Side-chain changes in an antibody Fv modelled against Asr9503

The binder covered a largely helical surface of the Nostocales protein Asr9503, where acidic side chains lay beside an exposed tryptophan and a methionine. All structures and binding outcomes described here were computed, and none was measured experimentally.

Target sequence: MTESTFKDTLAHTQFGANADKFGGWDTAMEAAEAVETGDIQSLRDIASNHPEATPLIERIVTVSSEHR

Starting Fv: VH: EVQLVESGGGLVQPGGSLRLSCAASEFTFSSYPMSWVRQAPGKGLEWVSVIMRSGYTFYADSVKGRFTISRDSSKNTLYLQMNSLRAEDTAVYYCARNGFSIGFAYWGQGTLVTVSS VL: DIQMTQPPSPLFASVGDRVTITCRASQSIGNNLAWYQQKPGKAPKLLIYKASNLQSGVPSRFSGSGSETEFTLTISSLQPDDFATYYCQQSFHPGLTFGQGTKVEIK

Predicted complex (target, then binder):
Amino acid sequence: MTESTFKDTLAHTQFGANADKFGGWDTAMEAAEAVETGDIQSLRDIASNHPEATPLIERIVTVSSEHR
Amino acid sequence: EVQLVESGGGLVQPGGSLRLSCAASEFTFSSYPMSWVRQAPGKGLEWVSVIMRSGYTFYADSVKGRFTISRDSSKNTLYLQMNSLRAEDTAVYYCARNGFSIGFAYWGQGTLVTVSS
Amino acid sequence: DIQMTQPPSPLFASVGDRVTITCRASQSIGNNLAWYQQKPGKAPKLLIYKASNLQSGVPSRFSGSGSETEFTLTISSLQPDDFATYYCQQSFHPGLTFGQGTKVEIK
């Protein structure tokens, strides 16, 4: 079974390239996976702990929801 | 119990290729990020590659362009295609379930790859 | 790349000793550090994640501390099962670098 990878790839690419804003690559990848699973609470928690990443998280969530 | 079993290791000449497999049981592996980690004989651990649930992949610099991580969901199996092998690739290769910030909690027992003339 | 430095091996100790193993990162990694135990012929076993969180099923004699560049794994009272090699591992930078290991051997 094939799902569109556009949404998934975008989050991983953008968050990985900005790992500093997430306090590390692991947190950036956790955020990207949360976008994929629709885990809003995890994204909110990450954003509150990493305010530098919040604008990017919001942008990617918006773009991902528009390509559904 | 979660089990991971690697296979496909062996002796290969420099410049050769090998494909490693990791069969997963007791979980659907495509629902978790999966990594390869290697250990040269008598040396420490070196992370090699990860494949995310989404299919996104990332590689250590030492293997970029030579190794490809992939999976086959119908067989619940992870693969590592190793091309242009070098002596420094000689190692035991482990597959592991990547927990990100909670670490690598599940590992296979490894498969030995020896790259030698 | 982030280098993870551990003290030279081996570290000799006796059952009952308090054992401290250190790990230094070449740059700040926050709390993005894990500790693993490995015995000969076996896969590594996760002990500690996020610098100080004890993995489920790991004895409470193991603890982790530190942040940024300096980290410590402590075994409060060494048991026979604890003679092994210990690795730290960073997850702040994509390289996911491990330390070279510290082997704890019987004195």
């Amino acid at each position: 079974m094939t799902e569109s990878t556009f949404k998934d790839t975008l989050a991983h690419t953008q968050f990985g390239a900005n790992a500093d804003k997430f306090g590390g690559w692991d947190t950036a990848m956790e955020a990207a996976e949360a976008v994929e699973t629709g885990d809003i609470q995890s994204l909110r928690d990450i954003a509150s702990n990493h305010p530098e990443a919040t604008p990017l998280i919001e942008r990617i969530v918006t773009v991902s929801s528009e390509h559904r | 119990e979660v089990q991971l079993v690697e296979s496909g290791g062996g002796l290969v000449q420099p410049g050769g290729s090998l494909r490693l497999s990791c069969a997963a049981s007791e979980f659907t592996f495509s629902s978790y990020p999966m990594s390869w980690v290697r250990q040269a004989p008598g040396k420490g651990l070196e992370w090699v590659s990860v494949i995310m649930r989404s299919g996104y992949t990332f590689y250590a610099d030492s293997v970029k362009g030579r190794f490809t991580i992939s999976r086959d969901s119908s067989k619940n199996t992870l693969y590592l295609q190793m091309n242009s092998l070098r002596a420094e690739d000689t190692a035991v290769y482990y597959c592991a379930r990547n927990g990100f910030s909670i670490g690598f909690a599940y590992w296979g027992q490894g498969t030995l790859v020896t790259v030698s003339s | 790349d982030i280098q993870m430095t551990q003290p030279p091996s081996p570290l000799f100790a006796s059952v009952g000793d308090r054992v401290t193993i250190t790990c230094r990162a070449s740059q700040s990694i926050g709390n993005n550090l894990a500790w693993y135990q490995q015995k000969p012929g076996k896969a590594p076993k996760l002990l500690i994640y996020k610098a100080s969180n004890l993995q489920s099923g790991v004895p409470s004699r193991f603890s982790g501390s530190g942040s940024e560049t300096e980290f410590t794994l402590t075994i409060s009272s060494l048991q026979p099962d604890d003679f092994a090699t210990y690795y730290c591992q960073q997850s702040f930078h994509p390289g996911l670098t491990f330390g070279q290991g510290t082997k704890v051997e019987i004195k």

Binder residues are marked HC (heavy chain) or LC (light chain) and numbered sequentially along each chain; unmarked residues belong to the target. Each candidate was built on and compared with the baseline, the best design up to that point.

The first candidate had isoleucine in place of HC Arg53, which formed a salt bridge with Glu33, and tyrosine in place of HC Ser54, which hydrogen-bonded to Glu36. Put simply, the pair was predicted to make the binder stick less tightly. No reliable bound arrangement emerged, so the loss of polar partners for these glutamates was only a possible explanation.

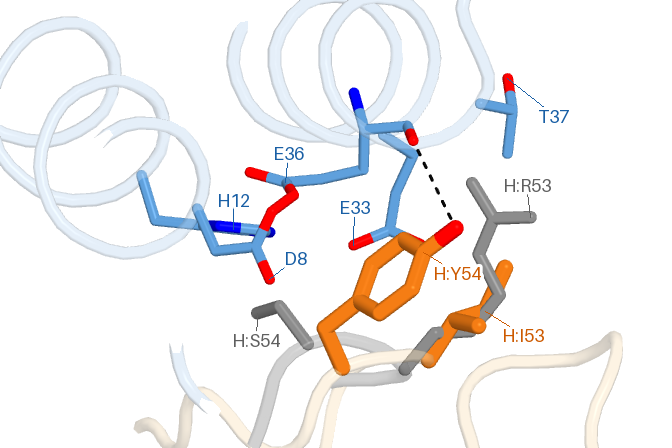
Isoleucine and tyrosine in place of HC Arg53 and HC Ser54 near Glu33 and Glu36, with old side chains gray, new ones orange and target residues blue. Dashes in these pictures mark polar contacts in a single prediction; the text counts only contacts that most of the models share.

The next candidate had asparagine in place of HC Gly99, which grazed Glu30, and threonine in place of HC Phe100, which lay against Asp26, Met29, Glu30 and Glu33. This variant was predicted to lose affinity. Its position on the target was uncertain; a smaller hydrophobic surface or the loss of glycine's flexibility may have contributed.

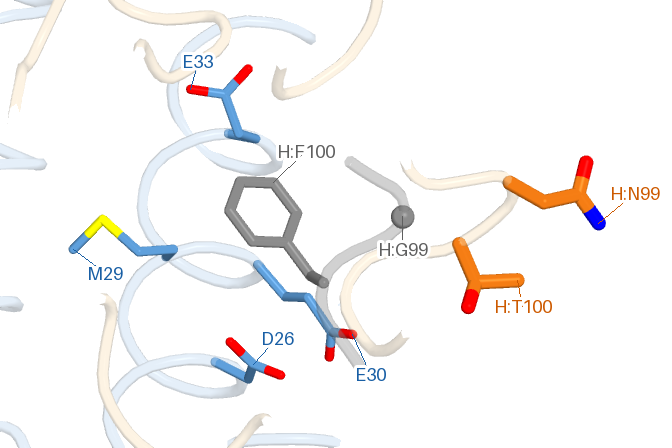
Asparagine and threonine in place of HC Gly99 and HC Phe100, overlaid on the earlier pose beside Asp26, Met29, Glu30 and Glu33.

Phenylalanine in place of HC Tyr56, which touched His12, was combined with threonine in place of LC Leu96, which touched Trp25. With these changes applied, modelled binding went down, and the starting design remained the baseline. The complex could not be placed with confidence. Threonine plausibly offered the indole of Trp25 less nonpolar cover, although the missing tyrosine hydroxyl could also have mattered.

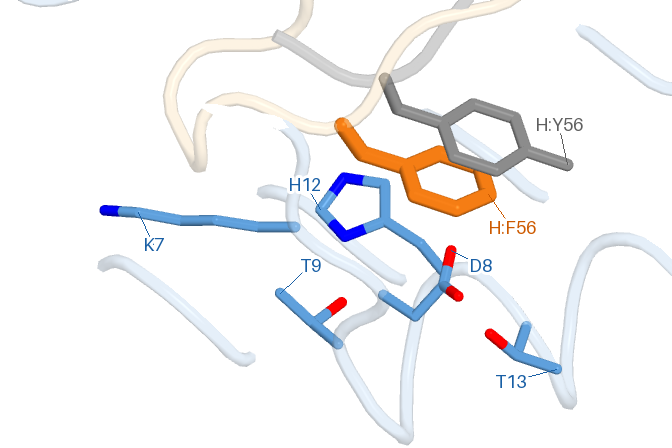
Phenylalanine in place of HC Tyr56, near Thr9 and His12.

Leucine in place of HC Phe100, which spanned the helix from Asp26 to Glu33, came with glutamate in place of LC Pro94, which rested on Trp25. Under this variant the computed interaction was favoured, and both changes entered the baseline. The leucine kept Asp26, Met29 and Glu30 but not Glu33, the glutamate still lay against Trp25, and HC Tyr56 reached Thr9. An aromatic ring thus seemed dispensable at HC 100, though these contacts did not clearly explain the gain.

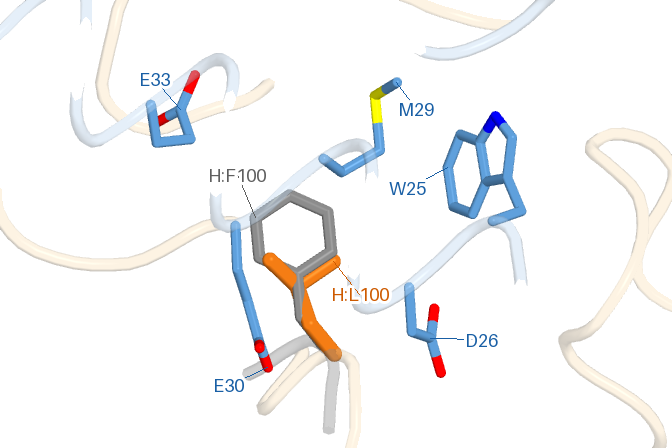
Leucine in place of HC Phe100, beside Asp26, Met29, Glu30 and Glu33.

Another candidate had tryptophan in place of LC Ser91 and leucine in place of LC Phe92. The serine hydrogen-bonded to Trp25 and Asp26; the phenylalanine covered Asp20, Gly23 and Gly24 and shared a backbone bond with Trp25. The pair was predicted to make the binder hold more tightly, and was kept. LC Trp91 leaned on Asp26 and retained a backbone bond to Trp25, while LC Leu92 met Ala19 and Asp20. The binder shifted, bringing HC Pro33 and HC Met52 onto Glu30 and HC Val50 onto Trp25 at the cost of some earlier HC contacts. This reseating may have mattered as much as either side chain.

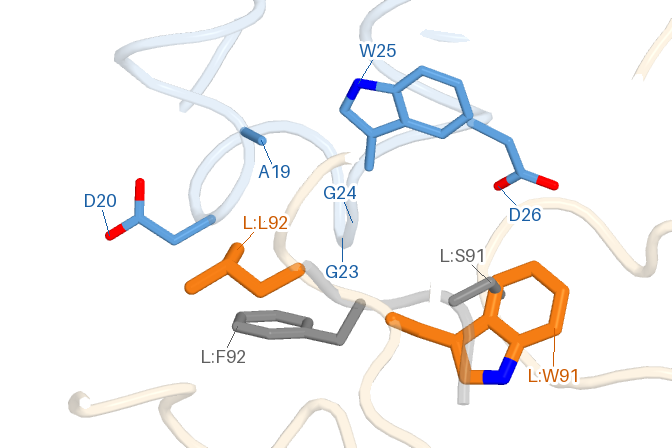
Tryptophan and leucine in place of LC Ser91 and LC Phe92, with Ala19, Asp20, Trp25 and Asp26.

Threonine in place of HC Ser54, now hydrogen-bonded to Glu33, was paired with alanine in place of LC Lys50, which bonded to the Gly23 backbone. The variant was expected to lose much of its affinity. Threonine preserved the Glu33 contacts, but alanine found no lasting partner, and Asp26 lost hydrogen bonds from HC Asn98 and HC Ser101. Removing a lysine beside an acidic target seemed the likelier cause, though it was not tested alone.

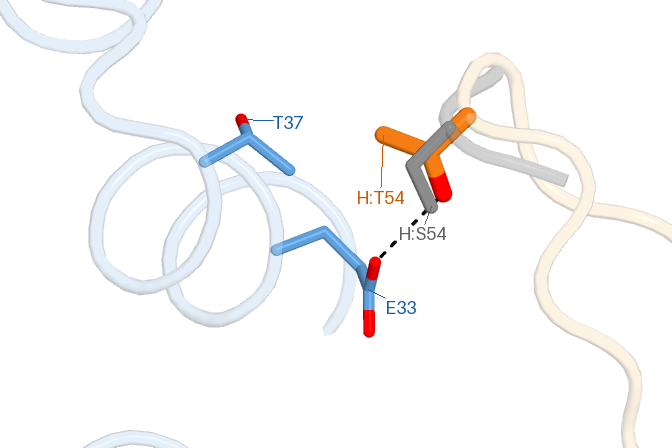
Threonine in place of HC Ser54, with Glu33 and Thr37.

Tyrosine was then put in place of both LC Leu92, which contacted Ala19 and Asp20, and LC His93, which only brushed Trp25. With both applied, predicted binding fell sharply. LC Tyr92 kept the leucine's contacts and added a hydrogen bond to the Ala17 backbone, while LC Tyr93 stayed peripheral. HC Ser101 traded bonds to Asp26 and Thr27 for the backbone of Phe22 and Gly23, suggesting that the larger rings disturbed the neighbouring HC loop.

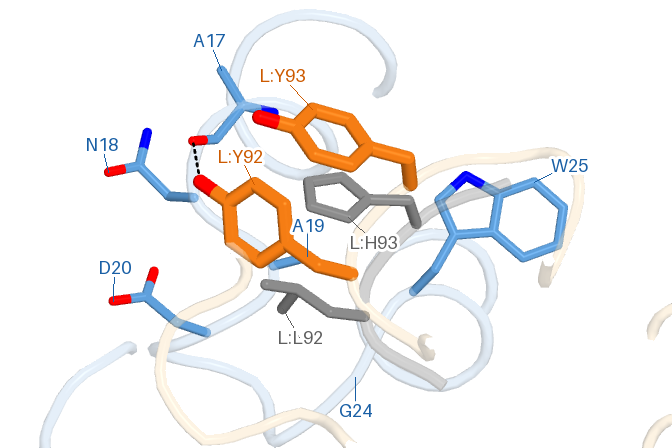
Tyrosines in place of LC Leu92 and LC His93, near Ala17, Ala19, Asp20 and Trp25.

Glutamine in place of HC Ser54, the hydrogen-bond partner of Glu33, was tried alone. Under this change the modelled interaction was favoured, and it joined the baseline. The glutamine held Glu33 through its backbone, lay along Thr37 and hydrogen-bonded to Asp39; the backbones of HC Gly55 and HC Tyr56 also engaged Glu33. The longer amide probably reached partners beyond serine's range while letting the loop backbone cradle the carboxylate.

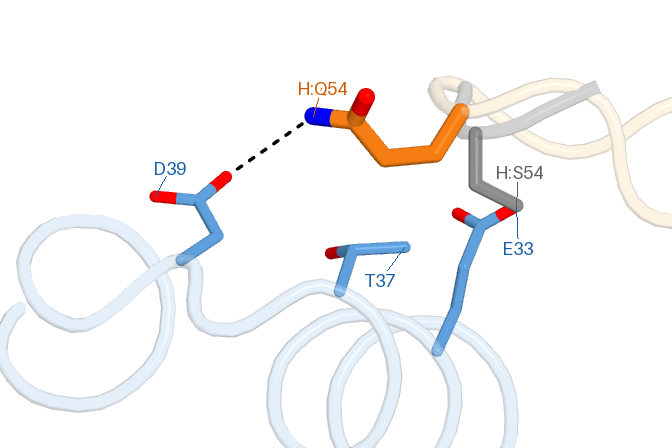
Glutamine in place of HC Ser54, with Glu33, Thr37 and Asp39.

The following candidate had tryptophan in place of HC Tyr56, which touched Met1, Phe6, Glu33 and Glu36, and aspartate in place of LC Glu94, which lay on Trp25 near Glu3 and now formed a salt bridge with Lys7. Put simply, the binder was predicted to stick far less tightly. Its pose moved, the tryptophan met only Glu33 and Ala34, and both the salt bridge and the backbone bond from HC 56 to Glu33 disappeared. Excess bulk, a shortened acid or both could have been responsible.

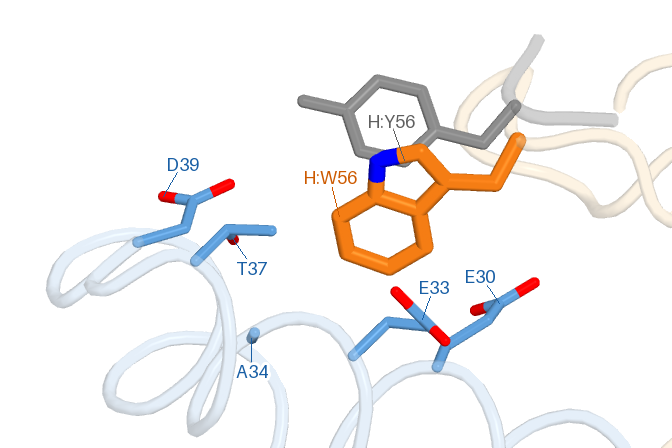
Tryptophan in place of HC Tyr56 near Glu33 and Ala34, with the old binder overlaid on the new pose.

Alanine in place of HC Tyr56, with those same starting contacts, was combined with valine in place of HC Thr57, which scarcely reached Glu3. This variant gained predicted affinity and became the baseline. Alanine gave up Met1 and Glu36 but kept Phe6 and Glu33, backbone bond included. Valine remained marginal, and HC Gln54 gained a hydrogen bond to Thr37. A small residue may have let the loop settle more comfortably, although the two changes were not separated.

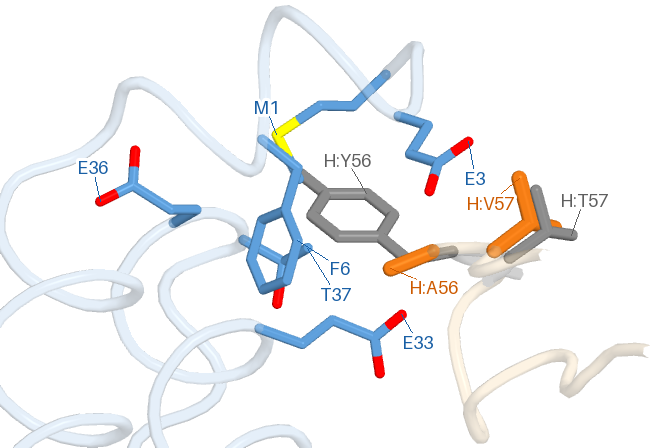
Alanine and valine in place of HC Tyr56 and HC Thr57, near Glu3, Phe6, Glu33 and Thr37.

Arginine in place of LC Leu92, beside Ala19 and Asp20, accompanied tryptophan in place of LC Leu96, beside Trp25. Under this variant the computed interaction was strongly disfavoured. Arginine added a salt bridge to Asp20 and bonds to the Gly16 and Ala17 backbone, and tryptophan touched Trp25 and Asp26. However, HC Val50 left Trp25, HC Asn98 released Asp26 and LC Lys50 released Gly23. Crowding at the centre probably outweighed the additions at the rim.

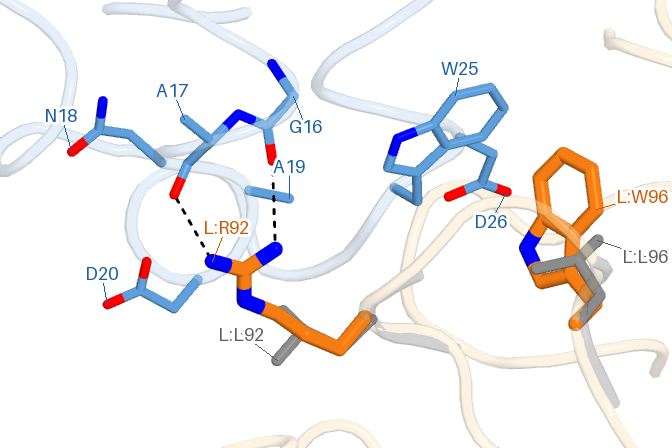
Arginine and tryptophan in place of LC Leu92 and LC Leu96, with Gly16, Ala17, Asp20, Trp25 and Asp26.

Phenylalanine in place of HC Pro33, which rested against Glu30, was examined alone. With it applied, predicted binding dropped steeply. The ring reached Asp26, Met29 and Glu30, but HC Met52 lost Asp26 and Glu30, and HC Arg53 lost its backbone bond to Glu30. The ring apparently competed for a surface that its neighbours already occupied.

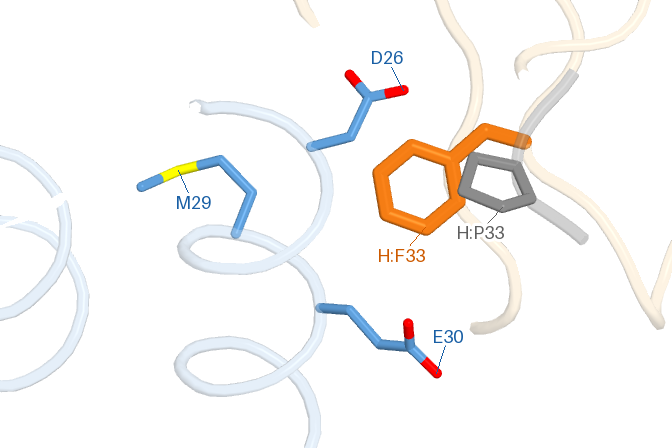
Phenylalanine in place of HC Pro33, with Asp26, Met29 and Glu30.

Glycine in place of HC Ala56, which contacted Phe6 and Glu33, was paired with arginine in place of HC Ser101, which sat against Gly24 and hydrogen-bonded to Asp26 and Thr27. Together they were predicted to make the binder hold much more weakly. No dependable structure was available to explain this. Arginine may have been too large for the serine's niche despite its complementary charge, or glycine may have loosened its loop.

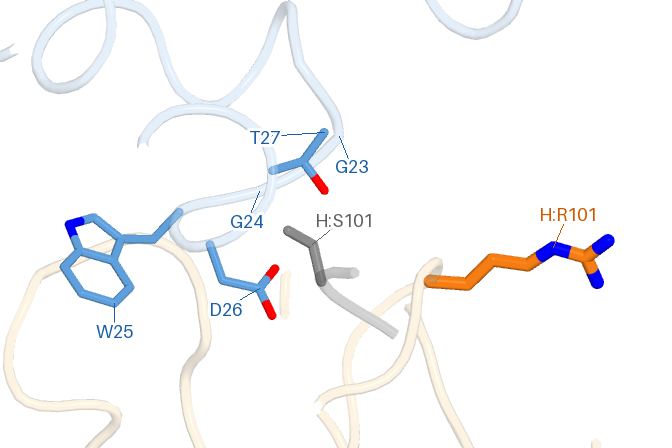
Arginine in place of HC Ser101, overlaid on the earlier pose beside Gly24, Asp26 and Thr27.

A further candidate had arginine in place of HC Tyr59, which made only glancing contact with Glu3. It was expected to keep about the affinity of the baseline, and was not adopted. Arginine formed a salt bridge with Glu3, which now touched HC Val57 and no longer lay near the like-charged LC Glu94. Such a peripheral ion pair may only just have repaid the cost of shedding water.

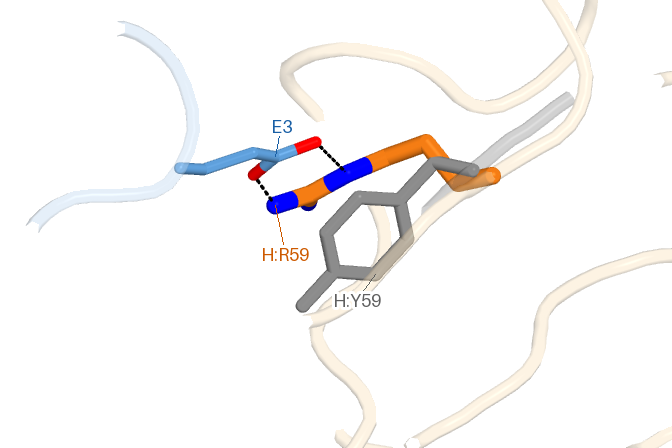
Arginine in place of HC Tyr59, with Glu3.

Threonine in place of HC Val57, at the fringe of Glu3, was combined with aspartate in place of LC Glu94, the partner of Lys7 and Trp25. With these applied, modelled binding went far down. Threonine had no stable contact, and aspartate kept Trp25 but lost the salt bridge; HC contacts with His12, Asp26 and Ser42 also lapsed. Both aspartate candidates lost Lys7, suggesting that glutamate's extra length mattered, although neither isolated that change.

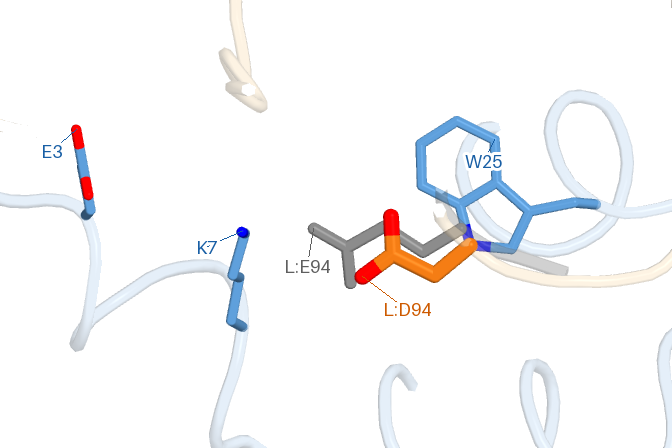
Aspartate in place of LC Glu94, with Glu3, Lys7 and Trp25.

The best design overall carried HC Gln54, HC Ala56, HC Val57, HC Leu100, LC Trp91, LC Leu92 and LC Glu94. It was predicted to bind far better than the starting Fv, and its interface was modelled with confidence.

Final Fv: VH: EVQLVESGGGLVQPGGSLRLSCAASEFTFSSYPMSWVRQAPGKGLEWVSVIMRQGAVFYADSVKGRFTISRDSSKNTLYLQMNSLRAEDTAVYYCARNGLSIGFAYWGQGTLVTVSS VL: DIQMTQPPSPLFASVGDRVTITCRASQSIGNNLAWYQQKPGKAPKLLIYKASNLQSGVPSRFSGSGSETEFTLTISSLQPDDFATYYCQQWLHEGLTFGQGTKVEIK

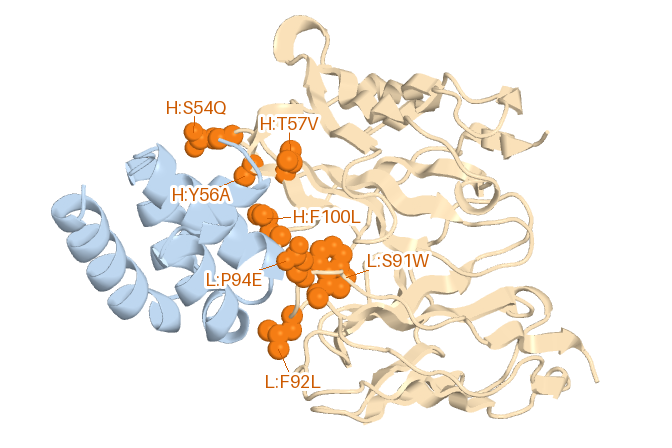
The final complex, with the target pale blue, the binder pale orange and the changed side chains as orange spheres.

Taken together, the predictions favoured nonpolar cover for Trp25, supplied by HC Val50, HC Phe58 and LC Leu96, with LC Trp91 and LC Leu92 alongside and HC Met52 over Met29. For the acidic surface they favoured well-placed hydrogen-bond donors: HC Asn98, the HC Leu100 backbone and a small HC Ser101 around Asp26 and Thr27, the backbone of HC 53 to 56 around Glu33, and a long amide at HC 54 reaching Thr37 and Asp39. The preferred design also paired HC Arg53 with Glu30, LC Lys50 with the Gly23 backbone and LC Glu94 with Lys7, and kept HC 33 and HC 56 compact.

The predictions argued most directly against an aromatic ring at HC 33. Less certainly, because the changes came in pairs, they disfavoured tryptophan at HC 56, arginine at HC 101, tyrosine or arginine at LC 92, aspartate at LC 94, and the loss of LC Lys50 or LC Leu96. Added contacts were not rewarded when they came at the expense of the hydrogen bonds around Asp26 and Glu30.